# Mutating an antibody against lactoylglutathione lyase

The starting design was an antibody Fv set against a helix and nearby loops and strands of an Asgard-group lactoylglutathione lyase. Every structure and binding outcome here was computed, not measured.

Target: MHHIGIAVKDIKKSIKHHEKVLGYKLSSEIVFDSIQKCNVAMLHHPDDNKVGIELVEPVGEDAPVVNHLKKNIHLYQLAYEVENIEEVLSKARQNGSIIISKPEPSVLFNQKKIAFIFTPDRYIIEFVEK

Starting design: VH: QVQLQESGPGLVKPSETLSLTCTVSGFSIEYKFMHWVRQAPGKGLEWLGVITYIGNTKYNTPFTSRLTISVDTSKNQFSLKLSSVTAADTAVYYCARLNPSTPVHWGQGTLVTVSS VL: EIVLTQSPDFQSVTPKEKVTITCRASQSISRLLHWYQQKPDQSPKLLIKHASTLESGIPSRFSGSGSGTDFTLTINSLEAEDAATYYCQQSYSTLRTFGQGTKLEIK

Modelled complex:
């Protein structure tokens, strides 16, 4: 598992809360993802640095994550690192997942290809290609 | 207008502590990663370390015993102290913001000479 | 520590020539390699970010390529103002490193 995505209304307040209460540390600057229309930032915990938290704040009403916030759904996605993103998307489609997006470079993950699926259990998985 | 400005003594005696401050204007260093880089005369760029706005640091390995980077977000400043300096520490010192997923900024640099 | 090795260390070039500078990383750094230009008595200036993305305001004669361990900066028609030292820099690790630099001079 690469990270857990959390939809938030105020990314700066959320960063401070995670730092102050849970001992997380900001591991990226806040960057704007123009494809998803959101501000994003990564946090990692010093005691368990394998799985990060990605905070996702919508910018404007057109951001996809707005729908999650309107429904009070904040645990937005699980993300997994994969060797071959096209192969994994093919397997996901064959097994009942809906492909939300084709592989695109990620501003937050160092231009690595990312893609999103909607599983039959009605939640979002992100894939981050190695 | 964004500006990073290094300040501090330009001459430091051997064995003493080199101390510099970077004053940032045009953006808040809150939620930012700020860096120090130096360049000895005629030599290449050498990364010294990074600090987050809450004071978490990572230092280049040769400097871990002598380098302290600190931050004061209320003044929008961050600072460098390098102890036990020798002539090898003579360099131009730069403060910088080095995350290319956001705008990259460099200070103008300040020459610090280590000499008796 | 991720070591970046540039080649060549120095090159004397004629205006309008195509110039190629390479940077090799000691481990894969994905596309997290950036190119800077530095003229005497000036701060470094970002040219190329993320291996191949041209920074705003940089002339289109500059281009970058590569991924993993091998990266290239190309100047497709050298101009006199391009005489400078060029550095690659990686941001894959929190511990940033620079290449040793490549100095270009005009013949």
């Amino acid at each position: 598992m690469h990270h857990i995505g959390i939809a938030v209304k105020d990314i700066k307040k959320s960063i401070k809360h995670h730092e102050k209460v849970l001992g997380y540390k900001l591991s990226s600057e806040i960057v704007f993802d123009s494809i998803q229309k959101c501000n994003v930032a990564m946090l990692h915990h010093p005691d368990d640095n394998k799985v990060g938290i990605e905070l996702v704040e919508p910018v404007g009403e057109d951001a996809p994550v707005v729908n999650h916030l309107k429904k009070n759904i904040h645990l937005y996605q699980l993300a997994y690192e994969v060797e071959n993103i096209e192969e994994v998307l093919s397997k996901a489609r064959q097994n009942g997942s809906i492909i939300i997006s084709k592989p695109e470079p990620s501003v937050l993950f160092n231009q690595k290809k990312i893609a999103f699926i909607f599983t039959p259990d009605r939640y979002i998985i992100e894939f981050v290609e190695k | 207008q964004v500006q990073l400005q290094e300040s501090g003594p330009g001459l430091v005696k051997p064995s003493e502590t080199l101390s510099l401050t970077c004053t940032v204007s045009g953006f808040s260093i809150e939620y930012k990663f700020m860096h120090w880089v130096r360049q000895a005369p005629g030599k290449g760029l050498e990364w010294l370390g990074v600090i987050t706005y809450i004071g978490n640091t990572k230092y280049n390995t040769p400097f871990t015993s002598r380098l302290t980077i600190s931050v004061d977000t209320s003044k929008n400043q961050f600072s460098l102290k390098l102890s036990s300096v020798t002539a090898a520490d003579t360099a131009v010192y730069y403060c910088a913001r080095l995350n290319p997923s956001t705008p990259v900024h460099w200070g103008q640099g300040t020459l610090v000479t280590v000499s008796s | 520590e991720i070591v970046l090795t540039q080649s060549p260390d120095f090159q004397s070039v004629t205006p309008k020539e195509k110039v190629t500078i390479t940077c090799r990383a000691s481990q894969s750094i994905s596309r997290l390699l950036h190119w800077y230009q530095q003229k005497p008595d000036q701060s470094p200036k970002l040219l190329i970010k993320h291996a191949s993305t041209l920074e705003s305001g940089i002339p289109s004669r500059f281009s970058g390529s590569g991924s993993g361990t091998d990266f290239t900066l190309t100047i497709n028609s050298l101009e006199a103002e391009d005489a400078a030292t060029y550095y690659c820099q990686q941001s894959y690790s929190t511990l940033r490193t620079f290449g040793q630099g490549t100095k270009l001079e005009i013949k």

Numbering is sequential along each chain. The heavy chain's first two binding loops covered the target helix from Lys12 to Glu19 and the loop from Lys25 to Ile30, while its third reached target Glu29 and Val107. The light chain touched target Asn110 and Gln111.

## Methionine in place of heavy Phe33, tyrosine in place of heavy Arg97

Heavy Phe33 lay along target Leu26 to Glu29, and heavy Arg97 formed a salt bridge with Glu29. The variant was classified as affinity-reducing in prediction. It could not be placed reliably on the target, and either mutation might have been responsible.

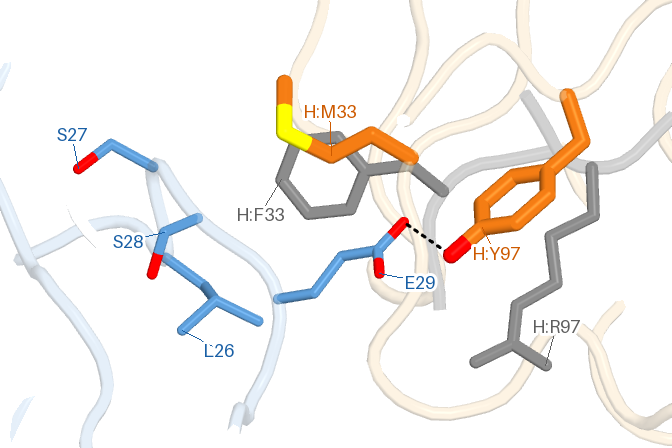
Heavy Phe33 to methionine and Arg97 to tyrosine, with old side chains gray, new ones orange and target Leu26 to Glu29 blue. Throughout, dashed lines are the polar contacts of just the one model drawn; the text goes by what most predictions agree on, which may be fewer bonds.

## Asparagine in place of heavy Lys32

The lysine rested against target Glu29. The binder with asparagine was a weaker predicted hit than the current lead, still the starting design. Its placement was uncertain, but a short, neutral side chain may suit the acidic neighbor less well.

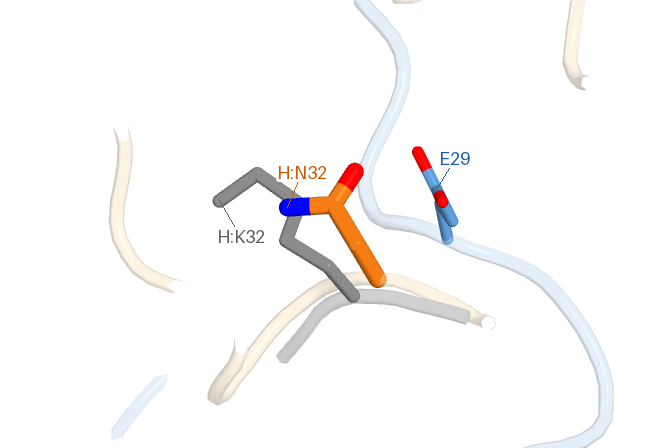
Heavy Lys32 to asparagine, overlaid on the earlier pose beside target Glu29.

## Glutamate in place of heavy Tyr53, threonine in place of light Arg31

Heavy Tyr53 hydrogen-bonded to target Glu19 and touched Leu26, while light Arg31 had no consistent partner. After both mutations, the binder showed a predicted loss in affinity. No dependable pose emerged. Repulsion from Glu19 is plausible, though neither mutation was tested alone.

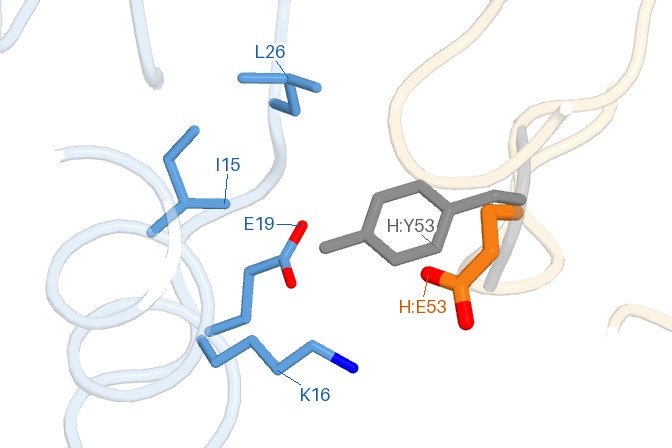
Heavy Tyr53 to glutamate, overlaid on the earlier pose near target Glu19 and Leu26.

## Histidine in place of heavy Glu30, tyrosine in place of heavy Arg97

The old residues formed salt bridges with target Lys16 and Glu29, respectively. This pair was computed to be affinity-reducing. The geometry was unresolved, but giving up complementary charges probably hurt.

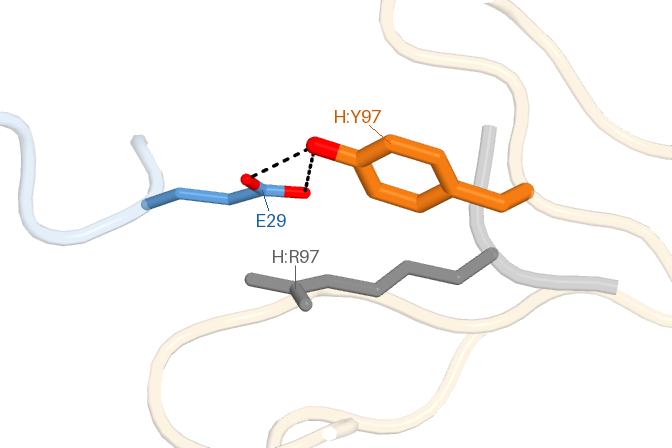
Heavy Arg97 to tyrosine, beside target Glu29.

## Proline in place of heavy Ser101

The serine hydrogen-bonded to the backbone of target Val107. With proline, the binder was a stronger predicted hit and became the current lead. The ring nestled against target Val31 and Val107, while heavy Asn99 and Thr102 gained contacts with target Glu29. Proline likely suited the nonpolar valines and may have steadied its own loop.

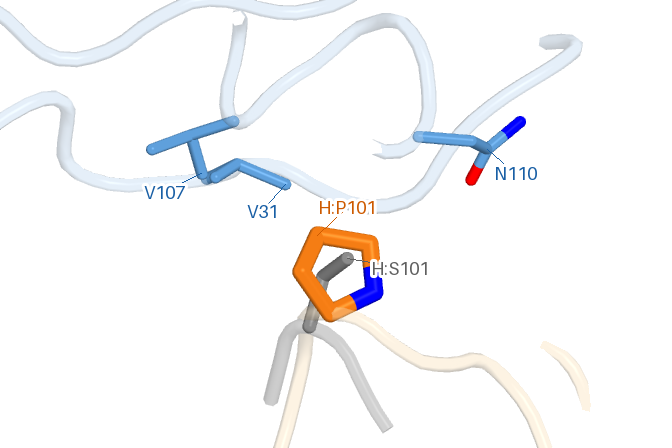
Heavy Ser101 to proline, near target Val31, Val107 and Asn110.

## Glutamine in place of heavy Arg97

The arginine paired with target Glu29. After this mutation, predicted affinity fell far below that of the current lead. No trustworthy pose was found, but neutral glutamine cannot form a salt bridge, which suggests that the charge mattered.

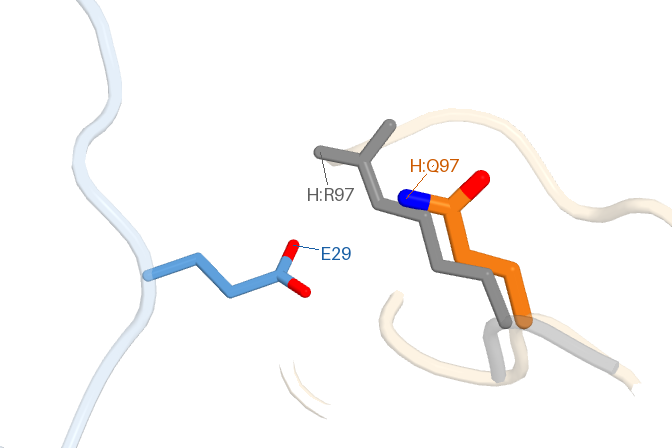
Heavy Arg97 to glutamine, beside target Glu29.

## Phenylalanine in place of heavy Tyr31

In the current lead, the tyrosine sat among target Lys12, Ile15, Lys16, Leu26 and Ile30. The mutation was predicted to be affinity-enhancing and was kept. Phenylalanine held the same neighbors, and heavy Tyr53 gained packing against target Glu19. This largely nonpolar patch may prefer a ring with no hydroxyl to desolvate.

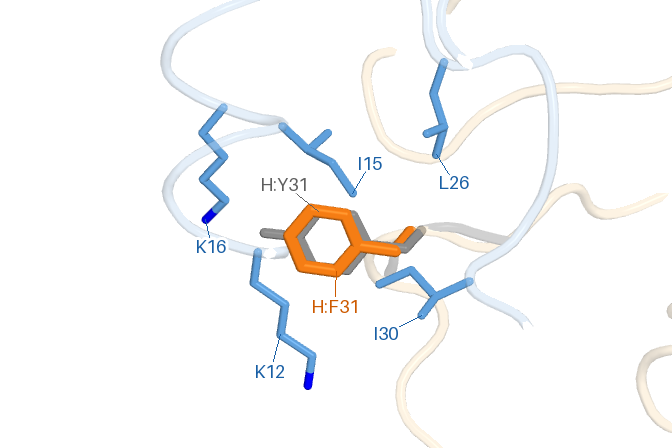
Heavy Tyr31 to phenylalanine, among target Lys12, Ile15, Lys16, Leu26 and Ile30.

## Tyrosine in place of heavy Thr102

The threonine touched and hydrogen-bonded to target Glu29. The tyrosine variant was modelled as a weaker hit than the current lead. It bonded to the backbone of Glu29 instead and reached target Val31, while heavy Asn99 and Pro101 lost their packing on those residues. The bulky ring probably crowded its neighbors.

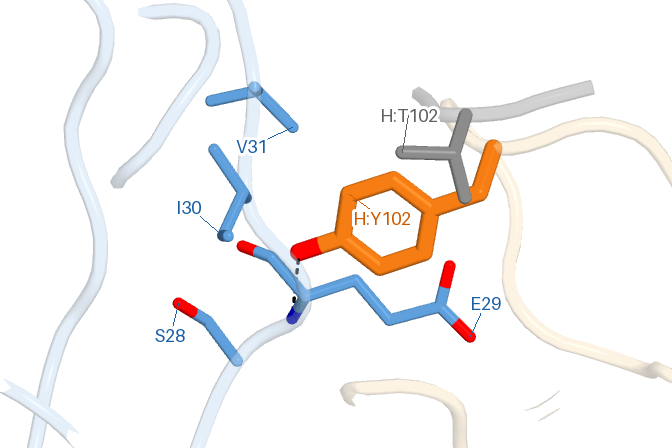
Heavy Thr102 to tyrosine, beside target Ser28 to Val31.

## Aspartate in place of heavy Asn56, threonine in place of light Leu32

The asparagine leaned on target Lys25, and the leucine on target Asn110. After both mutations, the binder showed a predicted gain in affinity and became the current lead. Aspartate added a salt bridge to Lys25, and threonine maintained the Asn110 contact. The charge pair is a plausible contributor, but the two effects were not separated.

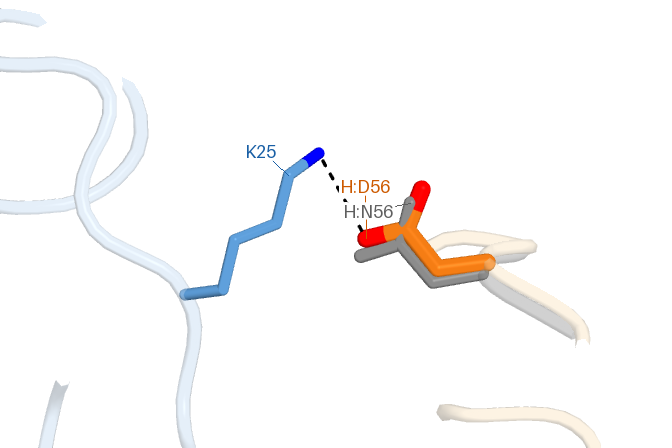
Heavy Asn56 to aspartate, beside target Lys25.

## Glutamate in place of heavy Phe31, leucine in place of light Thr32

The phenylalanine lay against the target's helix and Ile30, and the threonine against target Asn110. The prediction classified this variant as strongly affinity-reducing, without settling on a pose. A charge in the nonpolar patch was probably costly, although the return to leucine may have contributed.

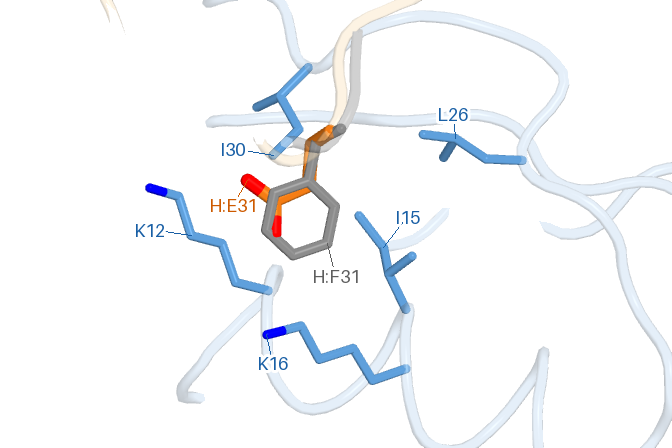
Heavy Phe31 to glutamate, near target Ile15, Leu26 and Ile30.

## Methionine in place of heavy Tyr53

The tyrosine packed against target Glu19 and hydrogen-bonded to it. The binder with methionine was a weaker computed hit than the current lead. Methionine found no stable partner, and added packing between heavy Phe33 and target Glu29 apparently did not compensate.

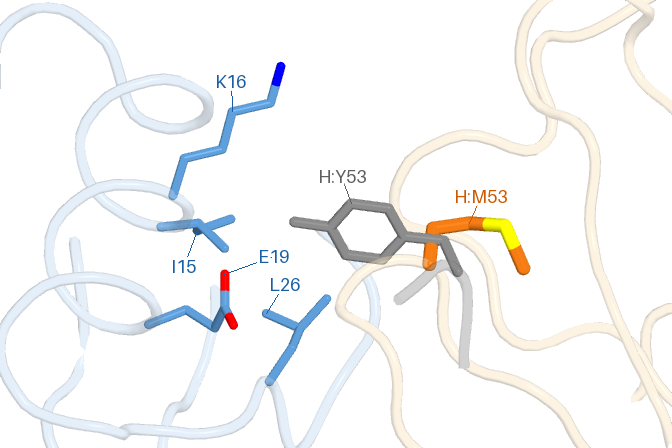
Heavy Tyr53 to methionine, near target Glu19 and Leu26.

## Asparagine in place of heavy Thr102, leucine in place of light Ser30

The threonine bonded to target Glu29, whereas the serine only grazed target Lys112. After these mutations, predicted affinity rose above that of the current lead, and both were carried forward. Asparagine hydrogen-bonded to Glu29 and to the backbone of target Ile30, and leucine covered target Asn110 and Lys112. Light Arg31 also met target Gln111, and the backbone of light Tyr92 bonded to target Asn110. Either the added hydrogen bonding or the broader packing could explain the gain.

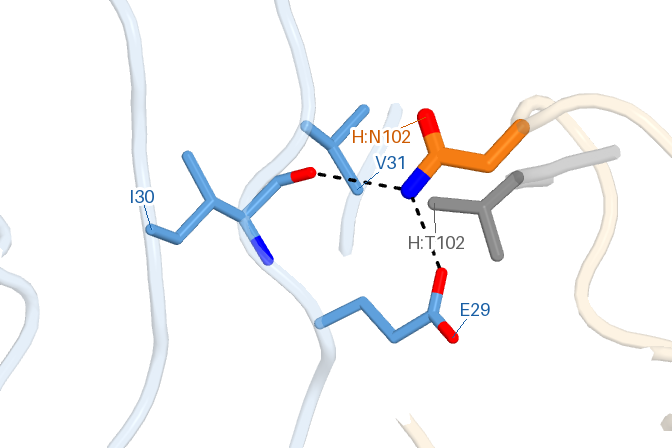
Heavy Thr102 to asparagine, beside target Glu29, Ile30 and Val31.

## Valine in place of heavy Tyr53, proline in place of heavy Asn99

The old side chains hydrogen-bonded to target Glu19 and Glu29, respectively. The pair was predicted to be sharply affinity-reducing. Its contacts could not be assigned, but neither replacement can donate a side-chain hydrogen bond, so both glutamates probably lost a partner.

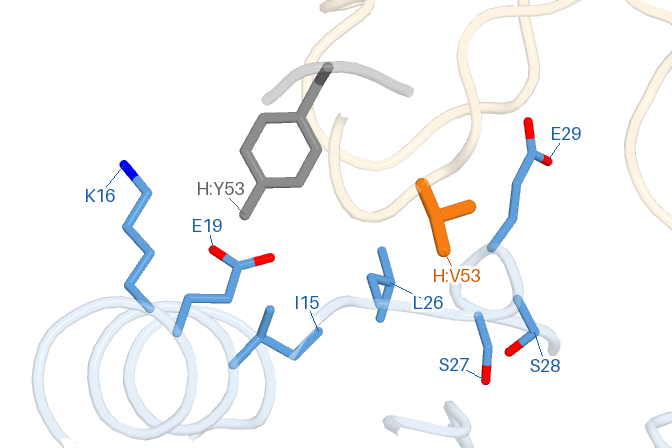
Heavy Tyr53 to valine, overlaid on the earlier pose near target Glu19 and Leu26.

## Glutamine in place of heavy Asn99

The asparagine lay against target Glu29 and hydrogen-bonded to it. With glutamine, the binder was a comparable predicted hit, and the current lead stayed. Glutamine retained the packing without the bond, and light Leu30 lost touch with target Asn110. The contacts do not explain why this was tolerated.

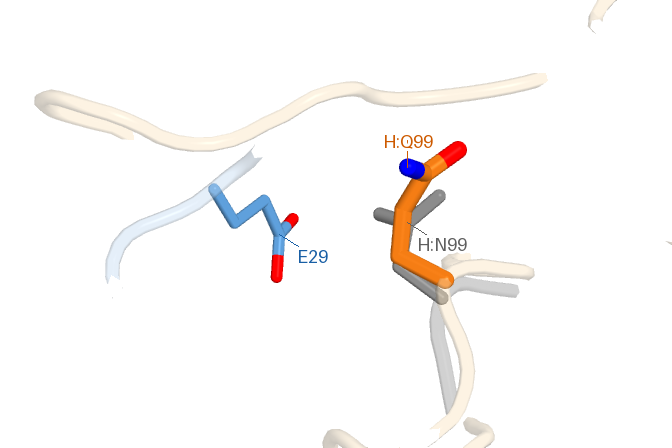
Heavy Asn99 to glutamine, beside target Glu29.

## Phenylalanine in place of heavy Tyr53

The tyrosine's partner was still target Glu19. After this mutation, the binder showed a modelled loss in affinity relative to the current lead. The ring merely brushed target Ile15 and Leu26, and light Arg31 parted from target Gln111. The hydroxyl thus appeared to anchor the ring at Glu19.

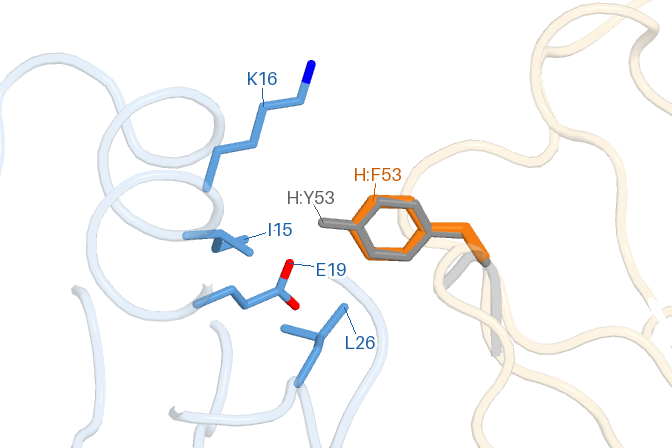
Heavy Tyr53 to phenylalanine, near target Ile15, Glu19 and Leu26.

## Tyrosine in place of heavy Arg97

The arginine still held its salt bridge with target Glu29. Made alone, this mutation was classified as affinity-reducing in prediction. Tyrosine touched and hydrogen-bonded to Glu29, but heavy Lys32 lost contact with that residue, as did light Leu30 with target Asn110. A neutral donor seemed an incomplete substitute for a positive charge.

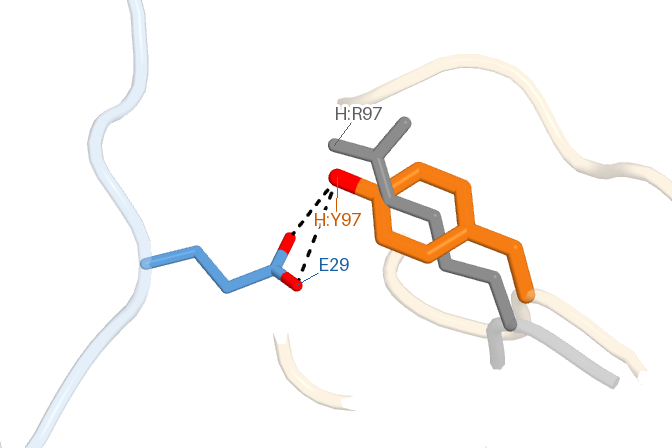
Heavy Arg97 to tyrosine, beside target Glu29.

## The final design and what the target favors

The best design overall was: VH: QVQLQESGPGLVKPSETLSLTCTVSGFSIEFKFMHWVRQAPGKGLEWLGVITYIGDTKYNTPFTSRLTISVDTSKNQFSLKLSSVTAADTAVYYCARLNPPNPVHWGQGTLVTVSS VL: EIVLTQSPDFQSVTPKEKVTITCRASQSILRTLHWYQQKPDQSPKLLIKHASTLESGIPSRFSGSGSGTDFTLTINSLEAEDAATYYCQQSYSTLRTFGQGTKLEIK

It carried heavy Phe31, Asp56, Pro101 and Asn102 with light Leu30 and Thr32. Its predicted binding ranked far above that of the start, with moderate confidence in the modelled interface.

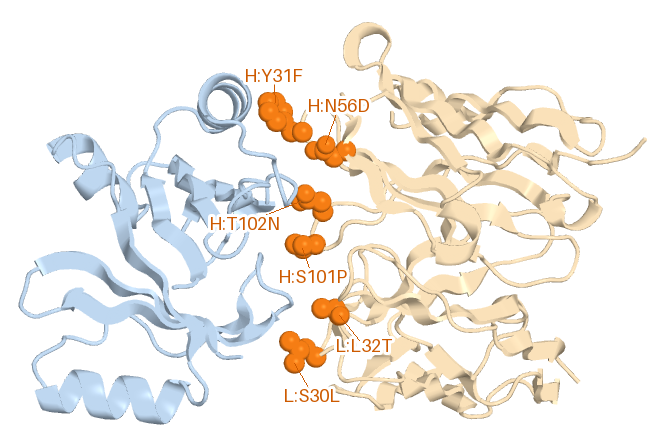
The final complex, with the target pale blue, the binder pale orange and side chains that differ from the start as orange spheres.

The predictions favored surrounding target Glu29 with positive and polar side chains: heavy Arg97 and Lys32, with either amide at heavy 99. They preferred a nonpolar ring at heavy 31, a hydroxyl-bearing ring at heavy 53 for target Glu19, and proline at heavy 101 beside target Val31.

Support for the remaining positions came only from paired mutations. These were acidic heavy Glu30 and Asp56 facing target Lys16 and Lys25, heavy Phe33 and Asn102 along the target's Glu29 loop, and light Leu30 and Thr32 near target Asn110.

The predictions argued against removing the positive charges around target Glu29, dropping the hydrogen-bond donor at heavy 53, placing a bulky ring at heavy 102 and, less certainly, putting an acid at heavy 31.